A binder for this site on a bacterial CENP-V/GFA domain-containing protein faced a problem of mixed chemistry. Acidic and basic side chains lay among serines, aromatic rings and small nonpolar patches, spread over helix, strand and loop. Covering such a surface displaces water from polar groups, which then need suitable new partners.

Target sequence: MLTGGCLCGDIRYEAGAGAMHQSACHCSMCRRASGAPFVAWFSVPRANFRWLQGQPATYVSSEHGKRSFCPRCGTQLMFKDDRYADEVDLTTCSLDEPGRFAPQSHIYTATQVEWVRLADGLPRYAGSRDAVSAGA

Starting nanobody sequence: QVQLQESGGGLVQAGGSLRLSCAASGYTSSSYDYGWYRQAPGKEREFVAAIDIDGGTYYADSVKGRFTISRDNAKNTVYLQMNSLKPEDTAVYYCAAYEPHHDREDYWGQGTQVTVSS

Folding the sequences together gives this model.
Amino acid sequence: MLTGGCLCGDIRYEAGAGAMHQSACHCSMCRRASGAPFVAWFSVPRANFRWLQGQPATYVSSEHGKRSFCPRCGTQLMFKDDRYADEVDLTTCSLDEPGRFAPQSHIYTATQVEWVRLADGLPRYAGSRDAVSAGA
Amino acid sequence: QVQLQESGGGLVQAGGSLRLSCAASGYTSSSYDYGWYRQAPGKEREFVAAIDIDGGTYYADSVKGRFTISRDNAKNTVYLQMNSLKPEDTAVYYCAAYEPHHDREDYWGQGTQVTVSS
């Protein structure tokens, strides 16, 4: 059972078993939304997720994407793609124990910030983690 | 369903220029990031350039200063201006499109051949 929340403590969540898709995203929206050069994410089945405390604000960031964050402190918490309603993405560093869920890949490296140097040996995808299969 | 069509490839002498176009259909192109990639025979596909929805541009070190990516959202078209071409730039060039952060579905064109002769 995973727990996490925002910086100020107003928003808390619980995420059950089934963590998947642990990735670091370099896209321009993740960078701008967080002020960081990339953001680590993991996904869980929606059925395994619940808010324990507080109500996040939501911003519709693209045609299919919604981002949830704490309206008081700004911590980015969740991303949802309305085409994949059965899962939600959570920011790894909003976990109480973020070290348990290291990224397994880098996604959207096509828009990676030039001064970021990656030496972890993980797979790199120019777009989504399905990019090669969608392009093949 | 997004569809991409590249054009503008061909045979060119070293030091010459080409302009590639990528025409997009099936959606509003202003909602997508675009990238150009290339694949030479016997090599893996490699990143060349990208342009994000805010107009930010990104280049591989090997093409920086020689190639320029741009977009014309009114025409749903992305361009790659390639100057000072070298034989090492010979490859099939592919256009790709994706919504930022979305974990699935990227769209790719069929590719256009660029050949730079010495």

All structures and outcomes described here were computed, and no affinity was measured. Residues are numbered sequentially along each chain, without an antibody numbering scheme.

In the starting model, the binder's CDR2 loop lay against the target helix spanning S28 to R32, and its CDR3 loop reached target residues including W41, F79, R83 and Y108. The binder's framework also took part, meeting target A110, E114 and A126. Each round applied mutations to the parent sequence, meaning the best binder so far, and was judged against it.

## Round 1: D52W, E99F, P100E

Together, D52W, E99F and P100E were predicted to destabilize the complex severely. Binder D52 had rested against target S28, E99 had formed a salt bridge with target R83, and P100 had contacted target C27 and M29. The mutant could not be placed reliably on the target, so its contacts were unknown. Losing an ion pair and bringing a charge near sulfur-containing side chains were plausible costs.

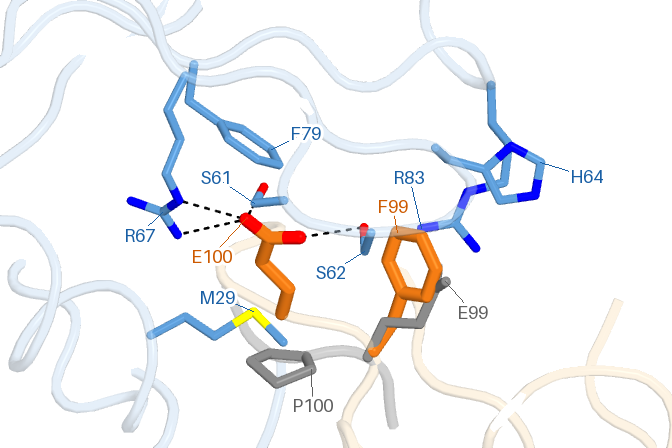
Binder mutations P100E and E99F near target M29, S62, H64 and R83, with old side chains in gray, new ones in orange and target residues in blue. Throughout, dashed lines are the polar contacts of just the one model drawn; the text goes by what most predictions agree on, which may be fewer bonds.

## Round 2: A50N, D103Y

The pair A50N and D103Y was predicted to destabilize the complex. Binder position 50 kept its contact with target A110. Binder D103 had touched target I107 and held target R129 through a salt bridge and a backbone hydrogen bond, whereas tyrosine only leaned on target H21. That exchange may have outweighed the relief of repulsion from target D89.

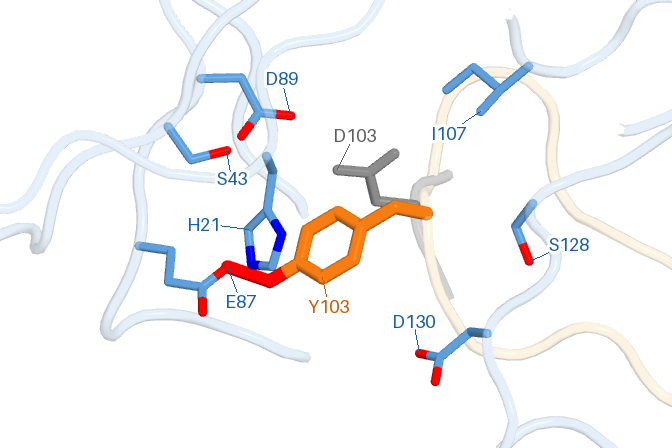
Binder D103Y with target H21, D89 and I107.

## Round 3: Y98P

On its own, Y98P was predicted to destabilize the complex. Proline still contacted target Y108, but salt bridges from binder K64 to target E114 and from binder E99 to target R83 disappeared, despite new hydrogen bonds from CDR1. Because proline restricts the backbone and lacks an amide hydrogen, it may have altered how CDR3 was seated.

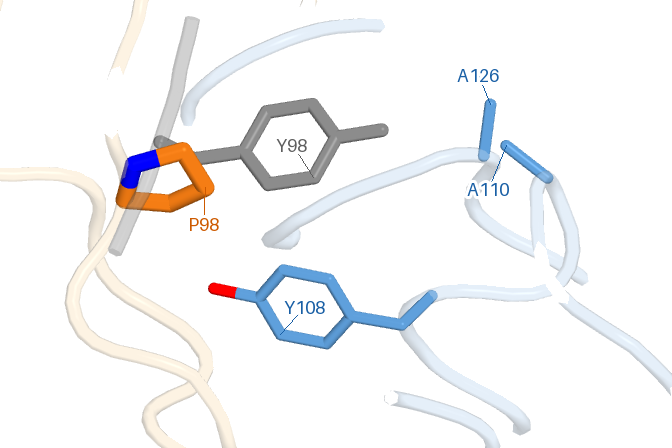
Binder Y98P beside target Y108, A110 and A126.

## Round 4: I53R

The CDR2 mutation I53R was predicted to stabilize the complex, and it entered the parent sequence. Arginine preserved the contact that isoleucine had made with target M29 and added a hydrogen bond to the backbone of target S61. Its long aliphatic stem and polar tip probably suited this mixed surface. Meanwhile, the hydrogen bond to target S62 passed from binder H102 to binder E99.

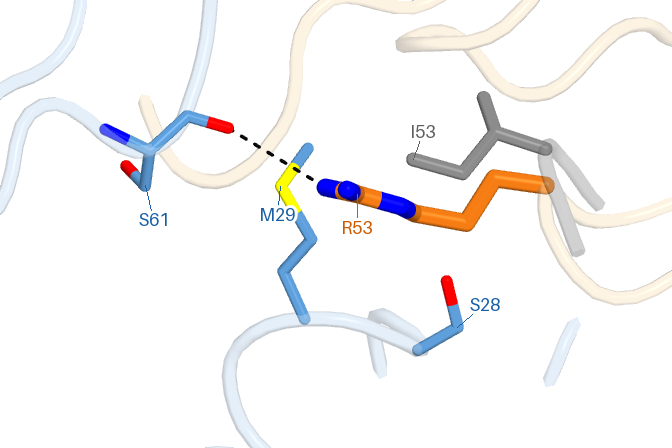
Binder I53R with target S28, M29 and S61.

## Round 5: D54F, Y98L, P100G

Combining D54F, Y98L and P100G was predicted to stabilize the complex greatly, and all three were carried forward. Binder position 54 traded a salt bridge with target R32 for packing against target S28 and R32, while binder R53 moved its hydrogen bond to target S28. In CDR3, L98 kept target Y108 but lost G127, and G100 only grazed target C27, M29 and Y108, where proline had packed. Aromatic cover on the helix or a more flexible loop could have helped, but the contributions were not separable here.

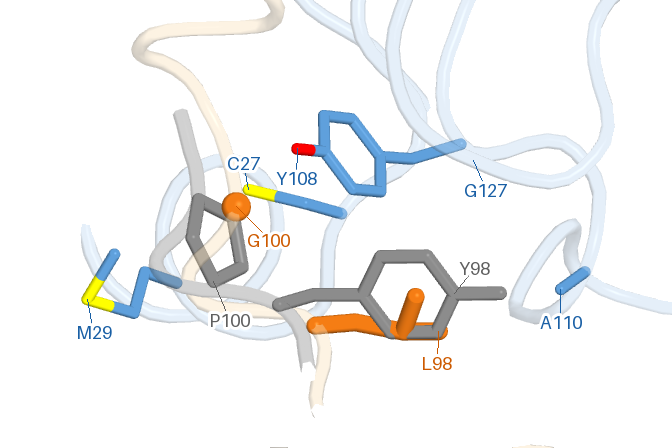
Binder P100G and Y98L near target C27, M29, Y108 and G127.

## Round 6: F54N, D106I

F54N with D106I was predicted to destabilize the complex strongly. Binder N54 reached target R32 but no longer S28. In CDR3, D106 had hydrogen-bonded to target Y108 and S128, which an isoleucine side chain cannot do, and I106 simply lay against target G127. Either loss could have contributed.

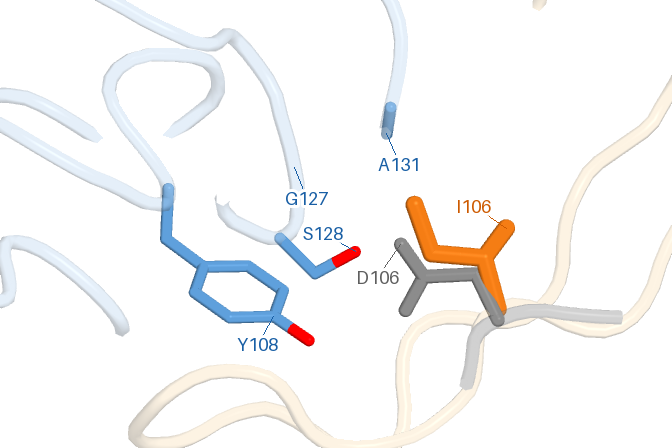
Binder D106I among target Y108, G127, S128 and A131.

## Round 7: Y58L, G100I, D103Y

The mutations Y58L, G100I and D103Y were predicted to destabilize the complex by a wide margin. Leucine at binder position 58 gave up the hydrogen bond to target R31, and tyrosine at 103 lost the salt bridge and backbone hydrogen bond with target R129. Binder I100 restored packing against target C27 and M29, apparently without compensating for those polar losses.

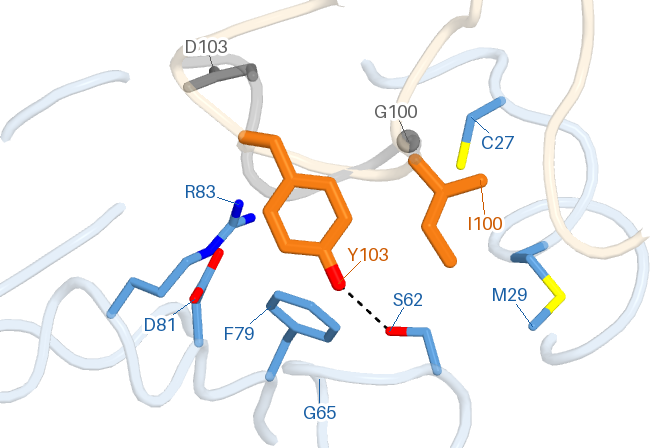
Binder D103Y and G100I with target C27, M29, F79, D81 and R83.

## Round 8: Y27F, T28D

In CDR1, Y27F and T28D were predicted to leave stability essentially unchanged, and the parent sequence was retained. Binder position 27 drew back from target E63, and position 28, already marginal there, made no consistent contact. These residues probably sat too near the rim to matter much.

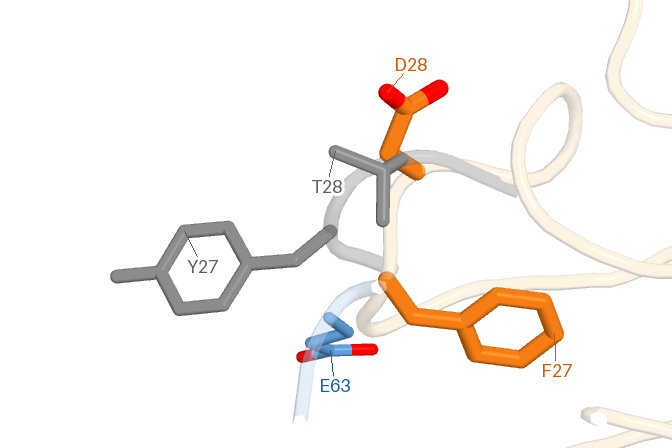
Binder Y27F and T28D with target E63.

## Round 9: R53L, F54N, L98Y

Introducing R53L, F54N and L98Y was predicted to destabilize the complex. Binder L53 and N54 kept their respective contacts with target M29 and R32, but both let go of target S28. The restored binder Y98 regained target G127. A looser hold on the helix was a likely explanation, although no mutation was isolated.

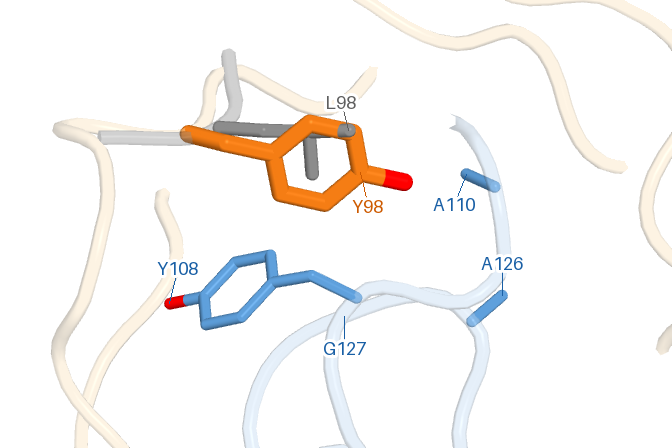
Binder L98Y beside target Y108, A110, A126 and G127.

## Round 10: D52V, D103E, D106Q

As a set, D52V, D103E and D106Q were predicted to destabilize the complex. Binder V52 still touched target S28. The longer acid at binder position 103 left target R129 for a salt bridge with target R83, which also put it near the negative charge of target D81. Binder Q106 lost the hydrogen bonds to target Y108 and S128. Similar polarity apparently did not substitute for the geometry of these CDR3 aspartates.

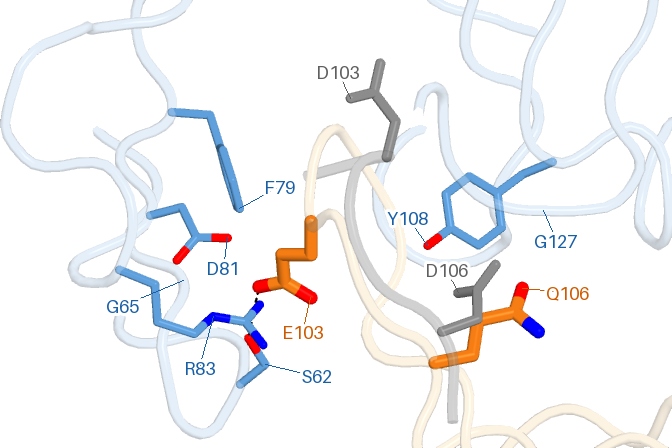
Binder D103E and D106Q with target S62, D81, R83 and Y108.

## Round 11: Y27W, D52E, D106Y

A large destabilization of the complex was predicted for Y27W, D52E and D106Y. Each new side chain gained contacts: binder W27 reached target S62, E52 formed salt bridges with target R31 and R32, and Y106 hydrogen-bonded to the target backbone at A126 and G127. However, binder position 106 lost its hydrogen bonds to target Y108 and S128, as did binder Y32 to target E63 and binder R53 to target S28. The larger residues may have displaced a better-fitting arrangement.

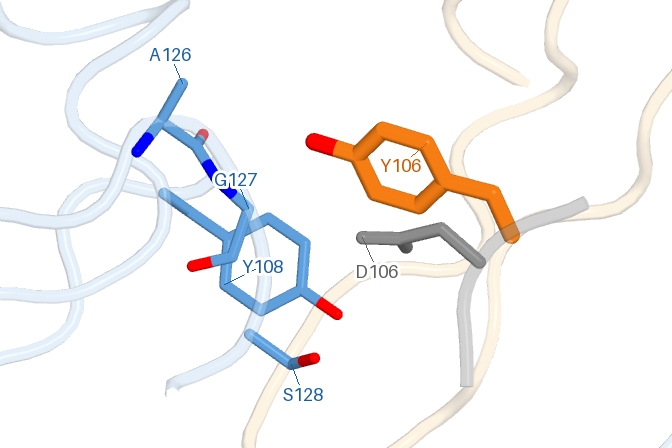
Binder D106Y among target Y108, A126, G127 and S128.

## Round 12: D33N

The single CDR1 mutation D33N was predicted to destabilize the complex. Aspartate had hydrogen-bonded to target S28, whereas asparagine scarcely reached it, and binder R53 shifted from target S28 back to S61. Since aspartate and asparagine are similar in size, the result suggested a preference for the charged carboxylate, the stronger hydrogen-bond acceptor.

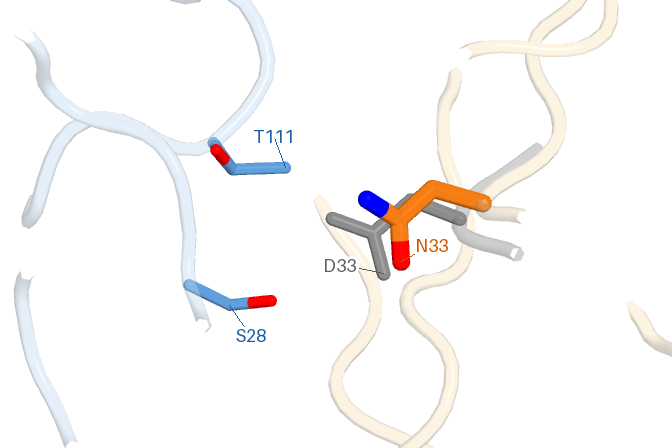
Binder D33N with target S28 and T111.

## Round 13: F54M, R104Y

Pairing F54M with R104Y was predicted to destabilize the complex. Binder M54 retained target R32 but not S28. Tyrosine at binder position 104 packed against target H21, Y84 and E87 and removed a repulsion from target R129, yet replaced the salt bridge to target E87 with a hydrogen bond. Either the missing ring at 54 or the missing charge at 104 could have been responsible.

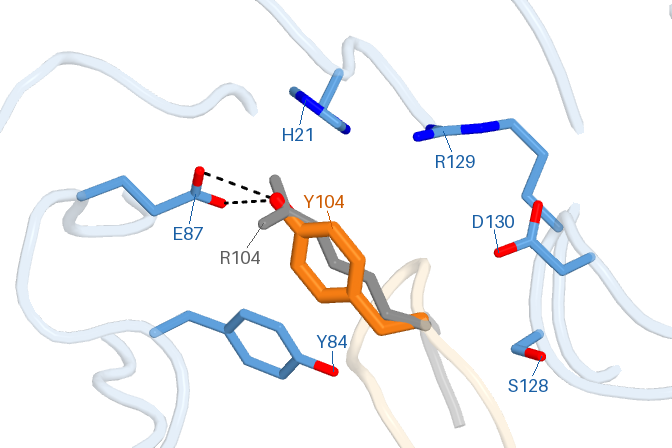
Binder R104Y near target H21, Y84, E87 and R129.

## Round 14: D52N, R53L

The neighboring mutations D52N and R53L were predicted to destabilize the complex. Binder N52 stayed against target S28 and L53 against target M29, but leucine could not supply arginine's hydrogen bond to target S28. Binder F54 also slipped off that serine, again suggesting that contact with target M29 alone was a poorer way to hold the helix.

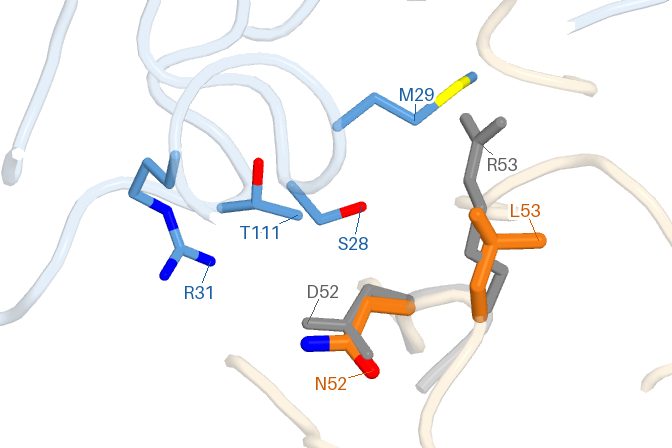
Binder D52N and R53L with target S28, M29, R31 and T111.

## Round 15: D33N, D106T

D33N combined with D106T was predicted to destabilize the complex. Binder N33 lost the hydrogen bond to target S28, and T106 lost those to target Y108 and S128. A new hydrogen bond from binder D52 to target S28 did not rescue the design. Because D33N was unfavorable alone, the effect of threonine remained uncertain.

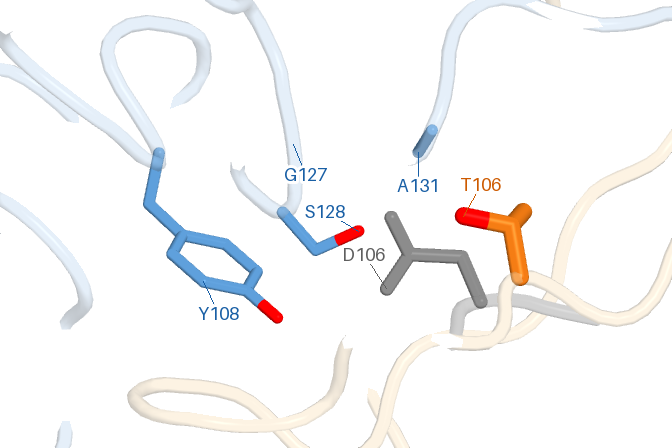
Binder D106T beside target Y108, G127, S128 and A131.

## Round 16: H102S, E105D

Within CDR3, H102S and E105D were predicted to stabilize the complex, and both joined the parent sequence. Binder H102 had packed against target D81, while serine only brushed target F79, D81 and Y84. Binder position 105 exchanged a salt bridge with target R83 for a hydrogen bond to target Y84, and framework Y37 gained one to the backbone of target A126. Smaller side chains may have let the binder settle, but the contacts did not clearly explain the gain.

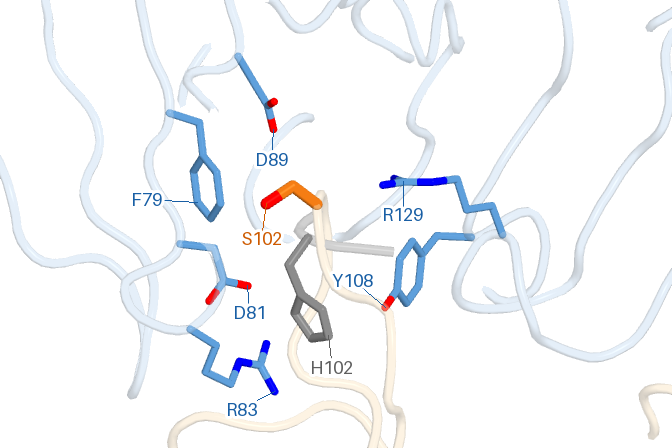
Binder H102S with target F79, D81, R83 and D89.

## Round 17: D33N

Applied to the updated parent sequence, D33N was predicted to destabilize the complex strongly. As in round 12, binder positions 33 and 53 both lost their hydrogen bonds to target S28. This time the recently gained bond from binder Y37 to target A126 also vanished, which may have contributed to the larger penalty.

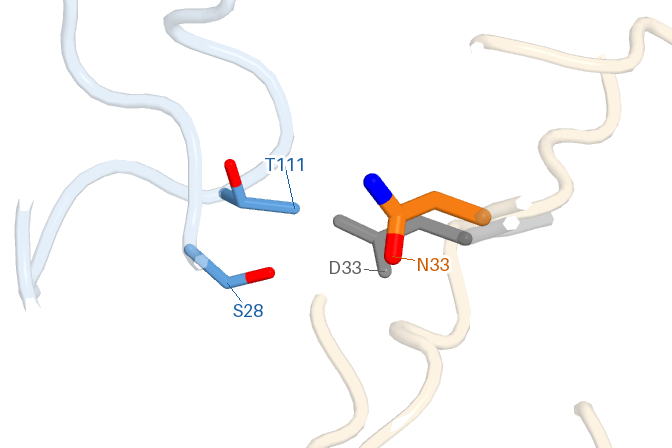
Binder D33N beside target S28 and T111.

## Round 18: F54L

By itself, F54L was predicted to destabilize the complex. Leucine contacted target R32 but not S28, just as asparagine and methionine had. Binder R53 lost its hydrogen bond to target S28, and some framework contacts with target A126 and V132 were lost too. Hydrophobicity alone thus seemed insufficient, and the broad phenyl ring probably mattered.

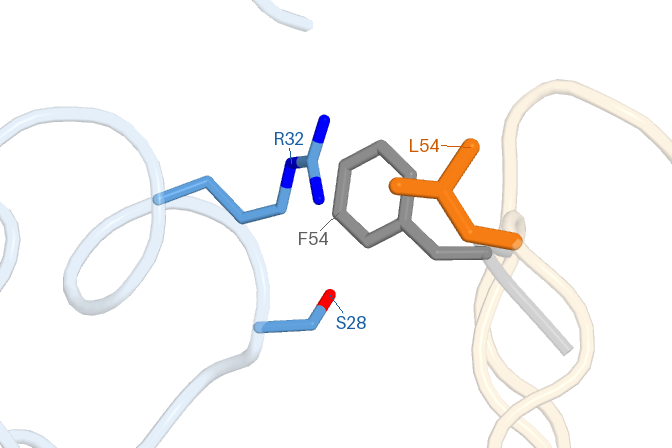
Binder F54L with target S28 and R32.

## Final design and target preferences

The best design came from round 16 and carried I53R, D54F, Y98L, P100G, H102S and E105D. Its interface was modelled with confidence, and its complex was predicted to be far more stable than the starting one.

Final nanobody sequence: QVQLQESGGGLVQAGGSLRLSCAASGYTSSSYDYGWYRQAPGKEREFVAAIDRFGGTYYADSVKGRFTISRDNAKNTVYLQMNSLKPEDTAVYYCAALEGHSDRDDYWGQGTQVTVSS

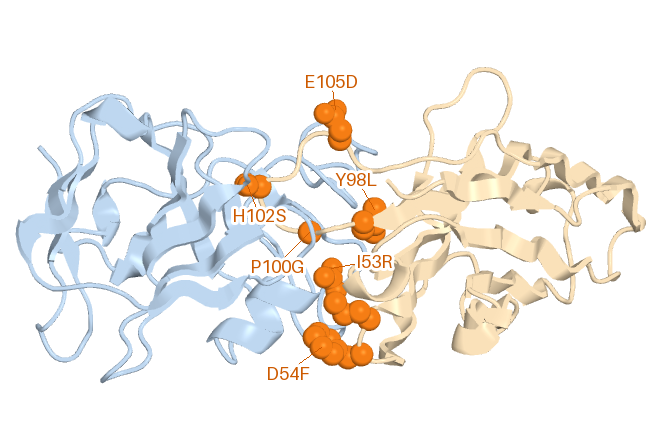
The whole final complex, with the target in pale blue, the binder in pale orange and side chains that differ from the start as orange spheres.

The predictions favored a binder that surrounded target S28 and its helix with a carboxylate at position 33, an arginine at 53 and a phenyl ring at 54. Single mutations supported each of these choices. Binder Y58 extended this patch by hydrogen-bonding to target R31.

In CDR3, where the evidence came mostly from combined mutations, the predictions favored leucine at 98, small residues at 100 and 102, and aspartates at 103, 105 and 106, the last bonding to target Y108 and S128. Binder E99 and R104 supplied opposite charges to target R83 and E87, respectively. Binder H101 lay against target C30, W41 and F79, and the framework covered target A110, A126 and V132, but H101 and the framework were never varied.

The predictions argued against asparagine at binder position 33, proline at 98 and the nonaromatic replacements tried at 54. They also disfavored every combination that put leucine at 53 or replaced D52, D103 or D106. Added bulk or new salt bridges did not improve predicted stability when the existing hydrogen bonds to target S28, Y108 and S128 were lost in exchange.